# Reading the interface of a minibinder for a putative DNA glycosylase

A tyrosine stands out on this part of the target, an aromatic ring on a loop that also carries a glutamate and an aspartate. The protein is a putative 3-methyladenine DNA glycosylase from the TACK group of archaea, and the binder is a 73-residue miniprotein with two helices. Every structure and binding outcome here is computed rather than measured.

Target sequence: MERLLSKRFFERDPAVVAEELLGKVIIRNLEGSILKGMIVETEAYYGAEDPASRARRGKLPHNRLMWEDPGTVFVYVVHGNNLFNVVTMPRGIPSAVLIRAVRPLEGIDTMMRNRKVKDLRNLANGPGKLCEALGITRDLNGLKVYDPKSPLRIVDSGITGLEVARSHRIGVREDLETPLRFYVRGSEFVCRNTPSRHKSLL

Starting binder: DDEIEELEDELERLEESLREFSPRSRERYRDLRRSGSSRRALERFLRIARATTRQFLDPIREVTRRLERAVRQ

A model of the two together, with the target as the first chain:
């Protein structure tokens, strides 16, 4: 049974939310097609003093959504790739979780067409890849993933028993010693990039 | 009356989030220390925890001010 995650689920520490999002399912209604993917990899981002955060220099027009209500969709573009974030913490406190990879569950034919790829493991095993597979763009900015009418939602499908691994964040110029990347240990659907300086906890 | 209740709920959510954040941060600090992290890494973590905690101040003040105004009519 699929249950929408509540606003309160997201109104918490981004590291807690990032870890607990593993095993939750993204539901995307893309022009009448229902697409689903299980989250297998996330990263947490804080605000001030987090050297890798988009909010590190304060509120600006391009990052203002990070200060919005928890559960707000925040997509930004890097080198032509959409990066899907979900805002965390109460309104006014900037933080977010980046969704980095999903295991495709439903709507796989559509994802393959969107990606022009036939390999299931290569459909959504990266932050830009999953956005392309699920049709997630900046047009969705400001939507709430807990709104039952939203075309982009996150649900609890009762998936349990996943083993969590932690590592440093990937693709950041400067990072913290605290491992803020979370992923499902052993999943073949995790992004294939290995953390550059530290091995994940095997 | 609806406005007052909404602001009271918002203030309660802010305070609850702050109460949850502090012990989680202490737990993460202890884990970082046990793993043998350098003094510099520990100091950087504490700066983030403090900065995140400080970021609660403005929203709490703003909601409190709005609530005071709503109560006065």
């Amino acid at each position: 049974m699929e249950r929408l995650l509540s606003k309160r689920f997201f109104e918490r520490d981004p590291a807690v939310v990032a870890e607990e999002l593993l095993g939750k399912v993204i539901i995307r209604n893309l022009e009448g097609s229902i697409l689903k993917g299980m989250i297998v990899e996330t990263e947490a981002y804080y605000g001030a003093e987090d050297p890798a955060s988009r909010a590190r220099r304060g509120k600006l027009p391009h990052n203002r959504l990070m200060w919005e209500d928890p559960g707000t969709v925040f997509v930004y573009v890097v080198h032509g790739n959409n990066l899907f974030n979900v805002v965390t913490m109460p309104r006014g406190i900037p933080s977010a979780v980046l969704i980095r990879a999903v295991r495709p569950l439903e709507g796989i034919d559509t994802m393959m067409r969107n990606r022009k790829v036939k390999d299931l493991r290569n459909l959504a095993n990266g932050p830009g890849k999953l956005c392309e597979a699920l049709g997630i763009t900046r047009d969705l900015n400001g939507l709430k993933v807990y709104d039952p009418k939203s075309p982009l939602r996150i649900v609890d499908s009762g998936i349990t028993g996943l083993e969590v691994a932690r590592s440093h964040r990937i693709g950041v110029r400067e990072d913290l010693e605290t491992p803020l990347r979370f992923y499902v240990r052993g999943s073949e659907f995790v992004c294939r990039n290995t953390p550059s300086r530290h091995k994940s906890l095997l | 009356d609806d406005e007052i209740e909404e602001l009271e709920d918002e203030l309660e959510r802010l305070e609850e989030s702050l109460r949850e954040f502090s012990p989680r941060s202490r737990e993460r600090y202890r884990d970082l220390r046990r793993s043998g992290s350098s003094r510099r890494a520990l100091e950087r973590f504490l700066r983030i925890a403090r900065a995140t905690t400080r970021q609660f101040l403005d929203p709490i003040r703003e909601v409190t001010r709005r609530l005071e105004r709503a109560v006065r009519q």

Each step makes one or more replacements in the best design so far, called the reference, and is compared with it. The starting binder is the first reference.

## Step 1: R13E + L32Q

With R13E + L32Q, the binder is predicted to bind much less avidly. In the first helix, binder Arg13 forms a salt bridge with target Glu11, and Leu32 rests against target Glu177. The variant has no reliable pose, so its contacts are unknown. A glutamate facing Glu11 would plausibly turn attraction into repulsion, but the loss of the leucine may contribute too.

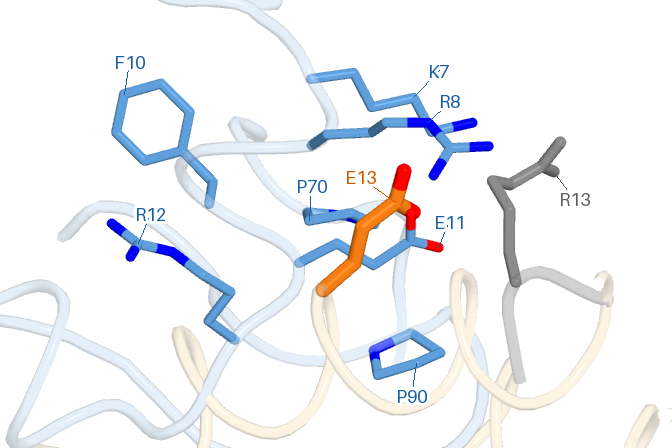
R13E overlaid on the reference pose near target Lys7, Arg8 and Glu11, with the old side chain gray, the new one orange and target residues blue. Only one of the repeated predictions is pictured each time, with dashes for its possible hydrogen bonds; a bond that most other predictions lack is treated as absent in the text.

## Step 2: E20A + R28F + R47H

Set against the reference, E20A + R28F + R47H comes out far inferior in predicted binding. Binder Glu20 only grazes target Arg12, and Arg47 lies against target Glu49. Arg28 does more, pairing with target Asp13 and hydrogen bonding to Tyr46. Phenylalanine can do neither, which makes it a reasonable suspect, although the variant cannot be placed with confidence and no replacement is tested alone.

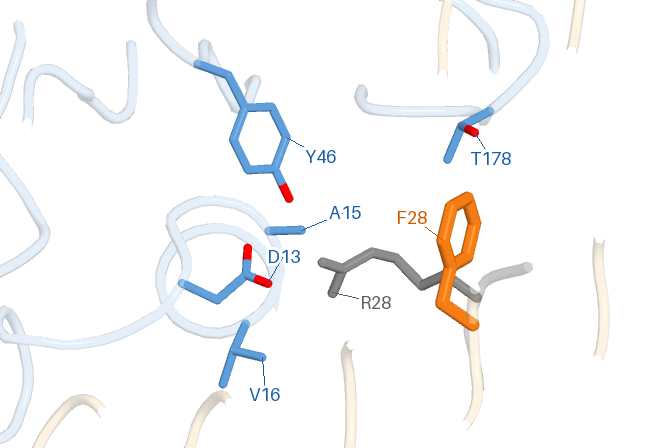
R28F overlaid on the reference pose beside target Asp13, Val16 and Tyr46.

## Step 3: E16D + L32N + T52G

There is reason to expect that E16D + L32N + T52G makes binding much weaker. Binder Glu16 loses some of the reach it uses to pair with target Arg8, and Leu32, next to target Glu177, becomes polar. Thr52 only brushes target Tyr46 and Met89, but glycine there could loosen the second helix. No dependable pose emerges to distinguish these explanations.

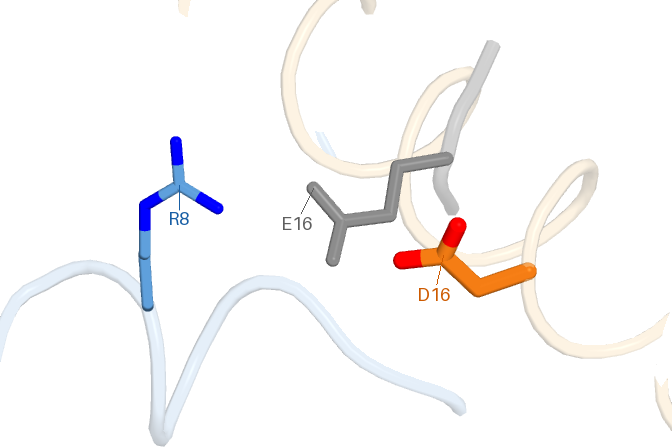
E16D overlaid on the reference pose next to target Arg8.

## Step 4: R44L

When R44L is introduced, the complex is predicted to be far weaker. Binder Arg44, in the second helix, forms a salt bridge with target Glu174, hydrogen bonds to the Asp175 backbone and leans on Leu176. The variant does not settle into a trustworthy pose, and this time a single replacement is responsible. The likely lesson is that a purely hydrophobic side chain suits this acidic loop poorly.

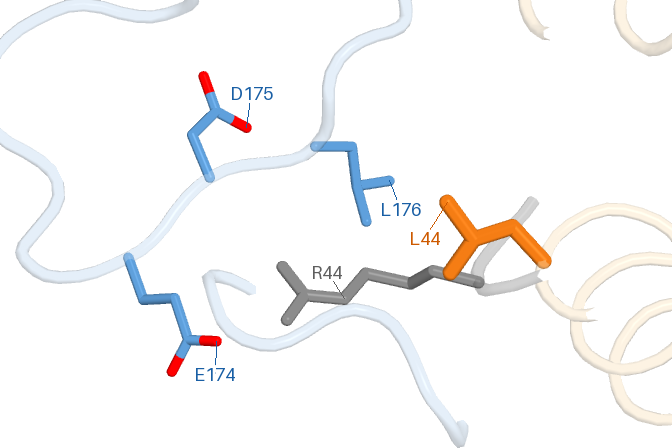
R44L overlaid on the reference pose beside target Glu174, Asp175 and Leu176.

## Step 5: D1S + E10R + S17A

For the binder carrying D1S + E10R + S17A, the modelled association is strongly favored over the reference. Binder position 1 makes no lasting target contact before or after. Arg10 comes close to target Arg91, a like charge. Ser17 gives up its hydrogen bond to the target Glu11 backbone and its contact with Pro90, while Ala17 lightly touches Met89 and Ile93.

The binder also shifts. Its Leu14 gains target Ile93 and its Thr52 gains Glu49, while its Arg13 moves from near target Lys7 to near Arg8. The Glu16 salt bridge and the contact of binder Phe21 with target Asp13 disappear. Alanine may favor the helix and suit its nonpolar neighbors, but the contacts do not readily explain so large a gain. All three replacements are carried forward.

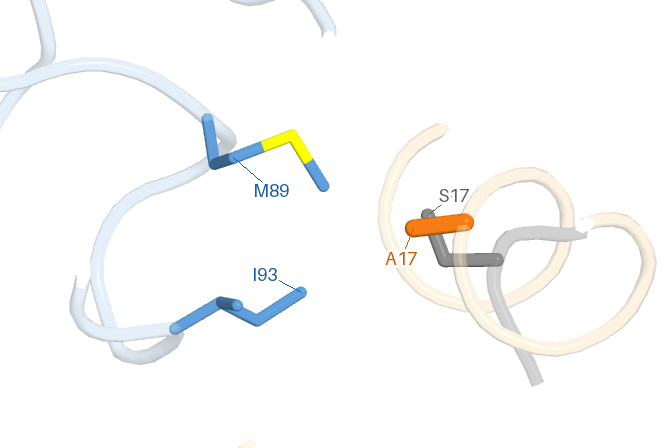
S17A near target Met89 and Ile93, with the old binder overlaid on the new pose.

## Step 6: R28N + P59Q

Swapped into the reference, R28N + P59Q impairs predicted binding. In the current pose binder Arg28 merely skims target Glu177, and Asn28 makes no steady contact. Gln59 keeps the proline's contact with target Gly92 and adds Ile93. The binder moves, gaining several contacts along its first helix but losing those from Thr52 to target Glu49 and from Gln55 to the Ala48 backbone. This mixed exchange leaves the cause unclear, and the reference stays.

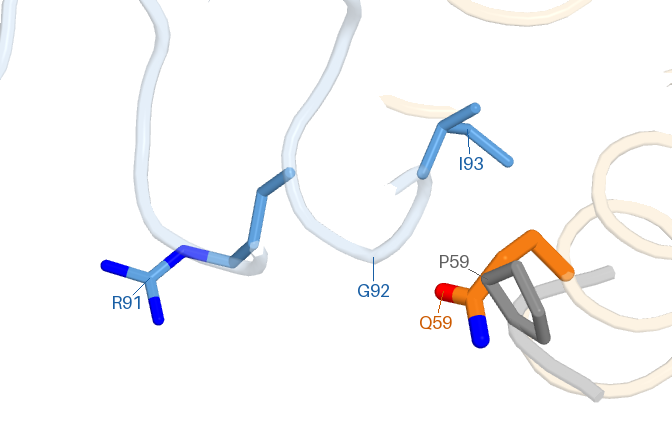
P59Q beside target Arg91, Gly92 and Ile93.

## Step 7: L14G + Q55K

With L14G + Q55K, the binder is expected to bind far less avidly. Binder Leu14 covers target Pro90 and Ile93, while Gln55 hydrogen bonds to target Glu49 and the Ala48 backbone and touches Pro94. Glycine removes a hydrophobic side chain and tends to destabilize helices, and lysine cannot accept hydrogen bonds as glutamine does. Either could explain why no convincing pose is found.

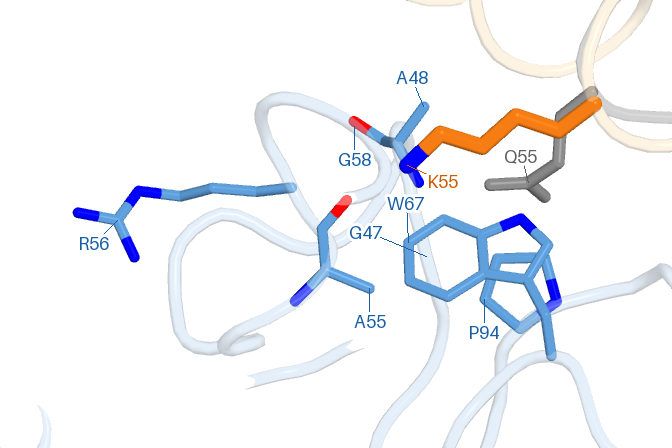
Q55K overlaid on the reference pose near target Gly47, Ala48 and Pro94.

## Step 8: R24H

Compared with the reference, the R24H variant is superior in predicted binding. Binder Arg24, in the first helix, hardly reaches target Asp13, whereas His24 sits against target Val16. A compact ring may fit that small hydrophobic surface better than a long, charged chain.

The pose adjusts too, bringing binder Ala17 onto target Pro90 and Phe21 onto Asp13 and Met89. The links from binder Thr52 to target Glu49 and from Gln55 to Ala48 are lost. They also vanish in step 6, so losing them need not mean a poorer design. R24H joins the reference.

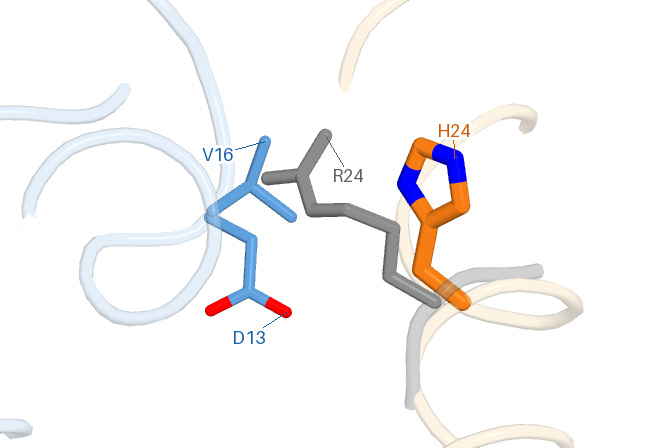
R24H near target Asp13 and Val16, with the old binder overlaid on the new pose.

## Step 9: E27Q + F45Q

The predictions give reason to expect that E27Q + F45Q makes binding stronger. Binder position 27 stays clear of the target either way. Phe45 also has no steady contact, but Gln45 hydrogen bonds to target Thr178. Elsewhere, binder Arg28 meets Thr178, and Arg10 lies along target Arg91 and bonds to its backbone, while binder Ser38 loses a hydrogen bond to target Glu177.

The new glutamine bond is an attractive explanation, though removing a negative charge at position 27 could also help against this acidic surface. Both replacements are kept.

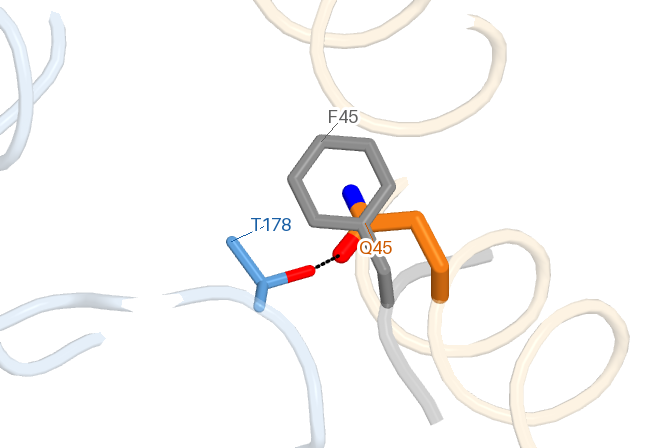
F45Q next to target Thr178.

## Step 10: R13L + L32I + Q55I

When R13L + L32I + Q55I is introduced, the modelled complex is much weaker. Binder Arg13 now lies against target Arg8 and Glu11, Leu32 against Glu177, and Gln55 against Ile93 and Pro94. Leucine would put a nonpolar group between charged residues, and both isoleucines branch near the backbone, which helices accommodate less well. Without a credible pose, these remain guesses.

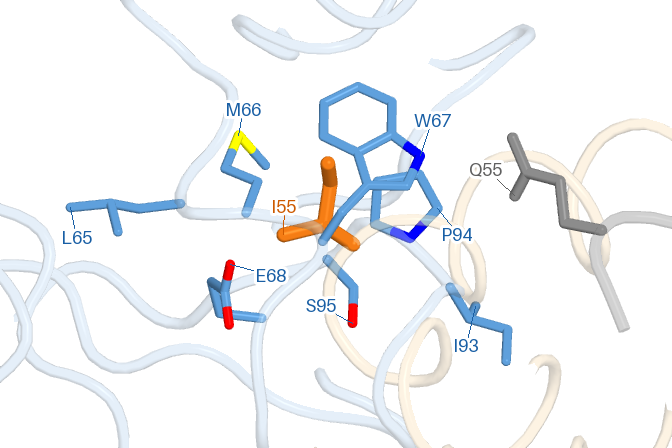
Q55I overlaid on the reference pose near target Trp67, Ile93 and Pro94.

## Step 11: I48V

For the binder carrying I48V, the predicted association is on par with the reference. Binder Ile48, in the second helix, nestles among target Tyr46, Glu49, Asp50 and Leu176. Valine, one carbon smaller, keeps all but Asp50, and farther away binder Arg10 lets go of target Arg91. Neither loss appears costly, but with no gain the reference keeps its isoleucine.

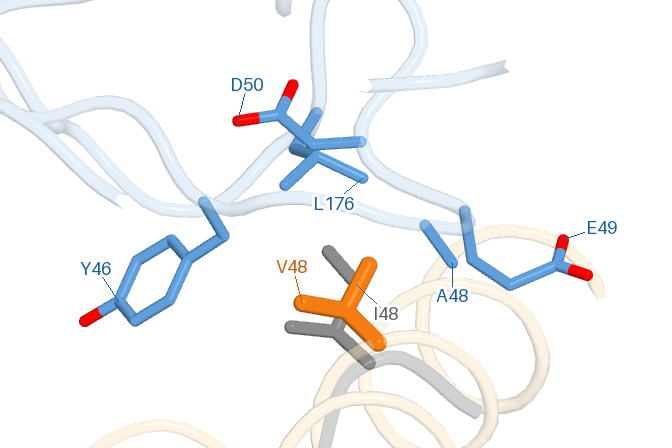
I48V among target Tyr46, Glu49, Asp50 and Leu176.

## Step 12: L14F + F21S + R47K

Placed in the reference, L14F + F21S + R47K severely impairs computed binding. Binder Leu14 sits on target Pro90, Phe21 spans Asp13 and Met89, and Arg47 forms a salt bridge with Glu49. Lysine keeps the positive charge, so crowding at position 14 or a gap at position 21 seems the likelier problem. The variant's placement is too uncertain to check either.

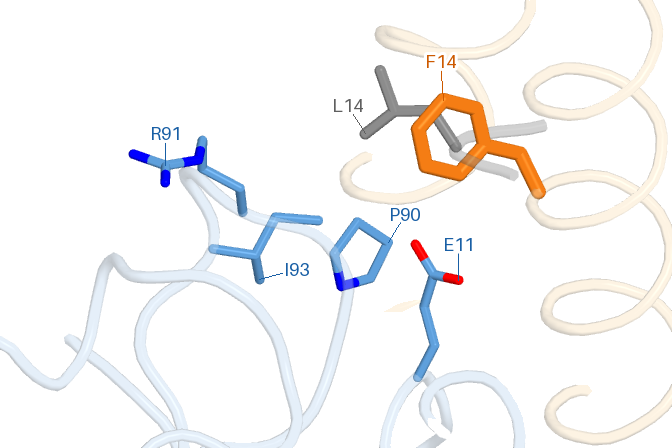
L14F near target Glu11, Pro90, Arg91 and Ile93.

## Step 13: E20K + D31W + R44N

With E20K + D31W + R44N, the models suggest much less avid binding. Binder Glu20 rests on target Arg12, so lysine would bring like charges together. Asp31 has no steady target contact, and tryptophan adds considerable bulk there. Asparagine at position 44 is short and cannot preserve the salt bridge to target Glu174. No reliable pose results, and the blame cannot be divided.

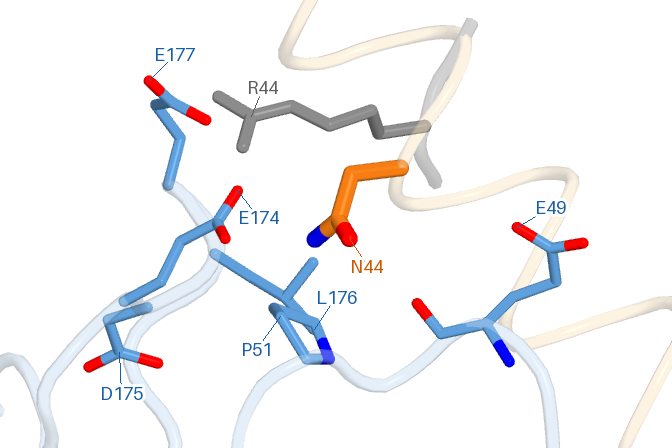
R44N overlaid on the reference pose near target Glu174, Asp175 and Leu176.

## Step 14: R44Q + R47M + Q55D

Set against the reference, R44Q + R47M + Q55D is essentially indistinguishable in predicted binding. Binder Gln44 trades the salt bridge with target Glu174 for contact with Leu176. Met47 still lies on target Glu49 without the charge pairing, and Asp55 stays on Ile93 and Pro94. Binder Arg10 again releases target Arg91.

Both salt bridges are therefore dispensable in this combination. Taken with step 4, this suggests that position 44 can manage with a long, neutral polar side chain, though the designs differ elsewhere. The reference is unchanged.

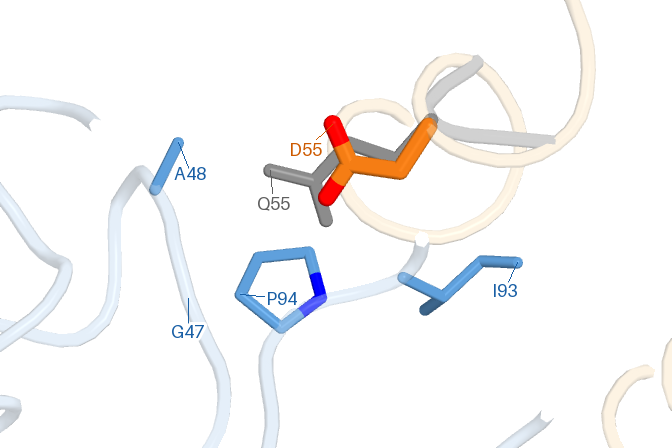
Q55D near target Ala48, Ile93 and Pro94.

## Step 15: R28V + T52A

Binding is expected to become far weaker with R28V + T52A. In this reference, binder Arg28 once more pairs with target Asp13 and bonds to Tyr46, as well as touching Thr178. Thr52 has only a glancing contact with target Tyr46 and Met89. The variant lacks a dependable pose, and since valine offers neither the reach nor the polarity of arginine, position 28 is the stronger suspect.

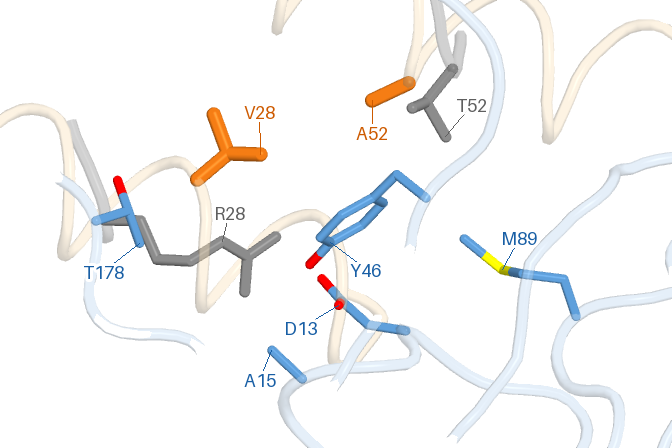
R28V + T52A overlaid on the reference pose near target Asp13, Tyr46, Met89 and Thr178.

## Step 16: R10K + I48W + P59Y

When R10K + I48W + P59Y is introduced, the computed complex is much weaker. Binder Arg10 bonds to the backbone of target Arg91, Pro59 touches Gly92, and Ile48 fills the space by Tyr46 and Leu176. The Arg10 contact is lost without evident cost in steps 11 and 14, which points toward the two large aromatic rings. Tryptophan may not fit where isoleucine and valine do, but there is no trustworthy pose to confirm it.

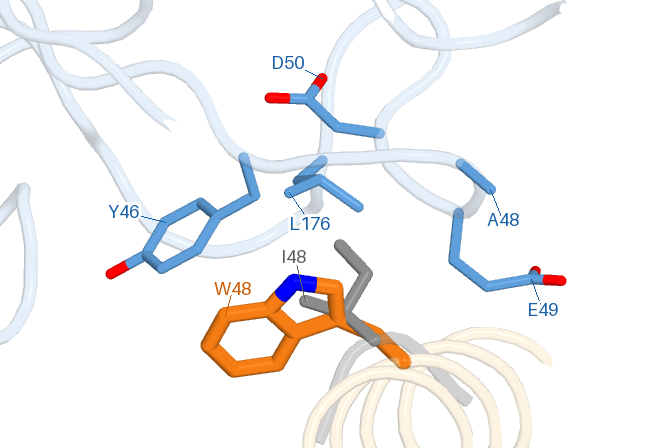
I48W among target Tyr46, Glu49, Asp50 and Leu176.

## Step 17: F21E + R44Q

For the binder carrying F21E + R44Q, the predicted association is disfavored relative to the reference. Binder Phe21 leaves target Asp13 and Met89, and its replacement, Glu21, ends up near the like charge of target Glu49. Gln44 loses the Glu174 salt bridge and finds no steady partner.

As the pose shifts, binder Leu14 gains target Ile93, and Thr52 and Gln55 gain Glu49, while Arg10 and Arg13 lose target Arg91 and Glu11, respectively. Because R44Q is tolerated in step 14, F21E is the more probable cause, though Gln44 has different companions there.

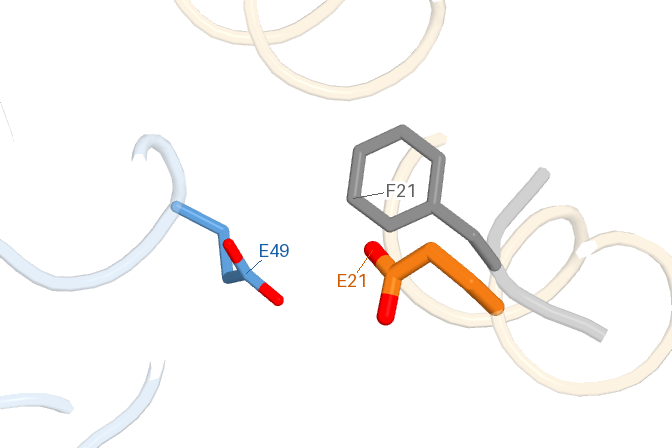
F21E near target Glu49, with the old binder overlaid on the new pose.

## Step 18: R44E + R47T

Swapped into the reference, R44E + R47T sharply impairs predicted binding. Binder Glu44 touches target Leu176 and hydrogen bonds to the Glu177 backbone, and Thr47 stays against Glu49, but both salt bridges are gone. Binder Arg28 and Gln45 lose target Thr178, and Leu32 loses Glu177. A salt bridge from binder Arg13 to target Glu11 and a hydrogen bond from Ser38 to Glu177 appear without making up the difference.

Step 14 gives up the same salt bridges at no apparent cost. The trouble here is more plausibly a negative charge beside an acidic loop, the short, branched threonine, or both.

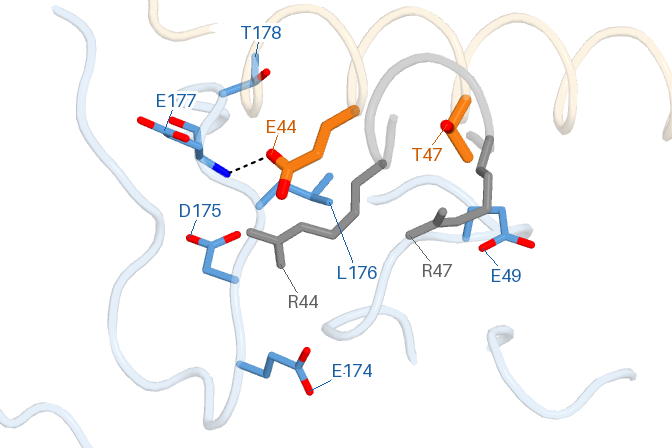
R44E + R47T near target Glu49 and the loop from Glu174 to Thr178.

## What this target wants from a binder

The best design is the one from step 9, which carries D1S + E10R + S17A + R24H + E27Q + F45Q. It has a confidently modelled interface and is predicted to bind far better than the starting binder.

Final binder: SDEIEELEDRLERLEEALREFSPHSRQRYRDLRRSGSSRRALERQLRIARATTRQFLDPIREVTRRLERAVRQ

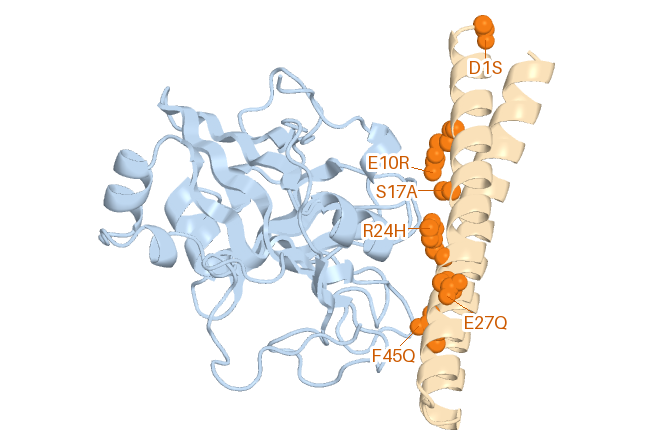
The whole final complex, with the target pale blue, the binder pale orange and the side chains that differ from the start as orange spheres.

The predictions favor nonpolar side chains against the target loop from Met89 to Pro94, supplied by binder Leu14, Ala17, Phe21, Phe56 and Pro59. Phe56 is never replaced, so its role rests on contacts alone. Position 48 accepts isoleucine or valine beside target Tyr46 and Leu176. Histidine at position 24, against target Val16, is the only improvement traced to a single replacement.

Around the acidic residues, the predictions favor long polar or positive side chains. Binder Arg28 links target Asp13 and Tyr46, and Gln45 bonds to Thr178. Arg44 and Arg47 pair with target Glu174 and Glu49, although glutamine and methionine can stand in when accompanied by Asp55. Every variant that changes binder Arg13, Arg28 or Leu32 fares worse, always alongside other replacements, so keeping them is prudent rather than proven.

The clearest thing to avoid is leucine at binder position 44. More tentatively, the predictions disfavor negative charge at positions 13, 21 and 44, glycine within the helices, and large aromatic rings at positions 14, 48 and 59.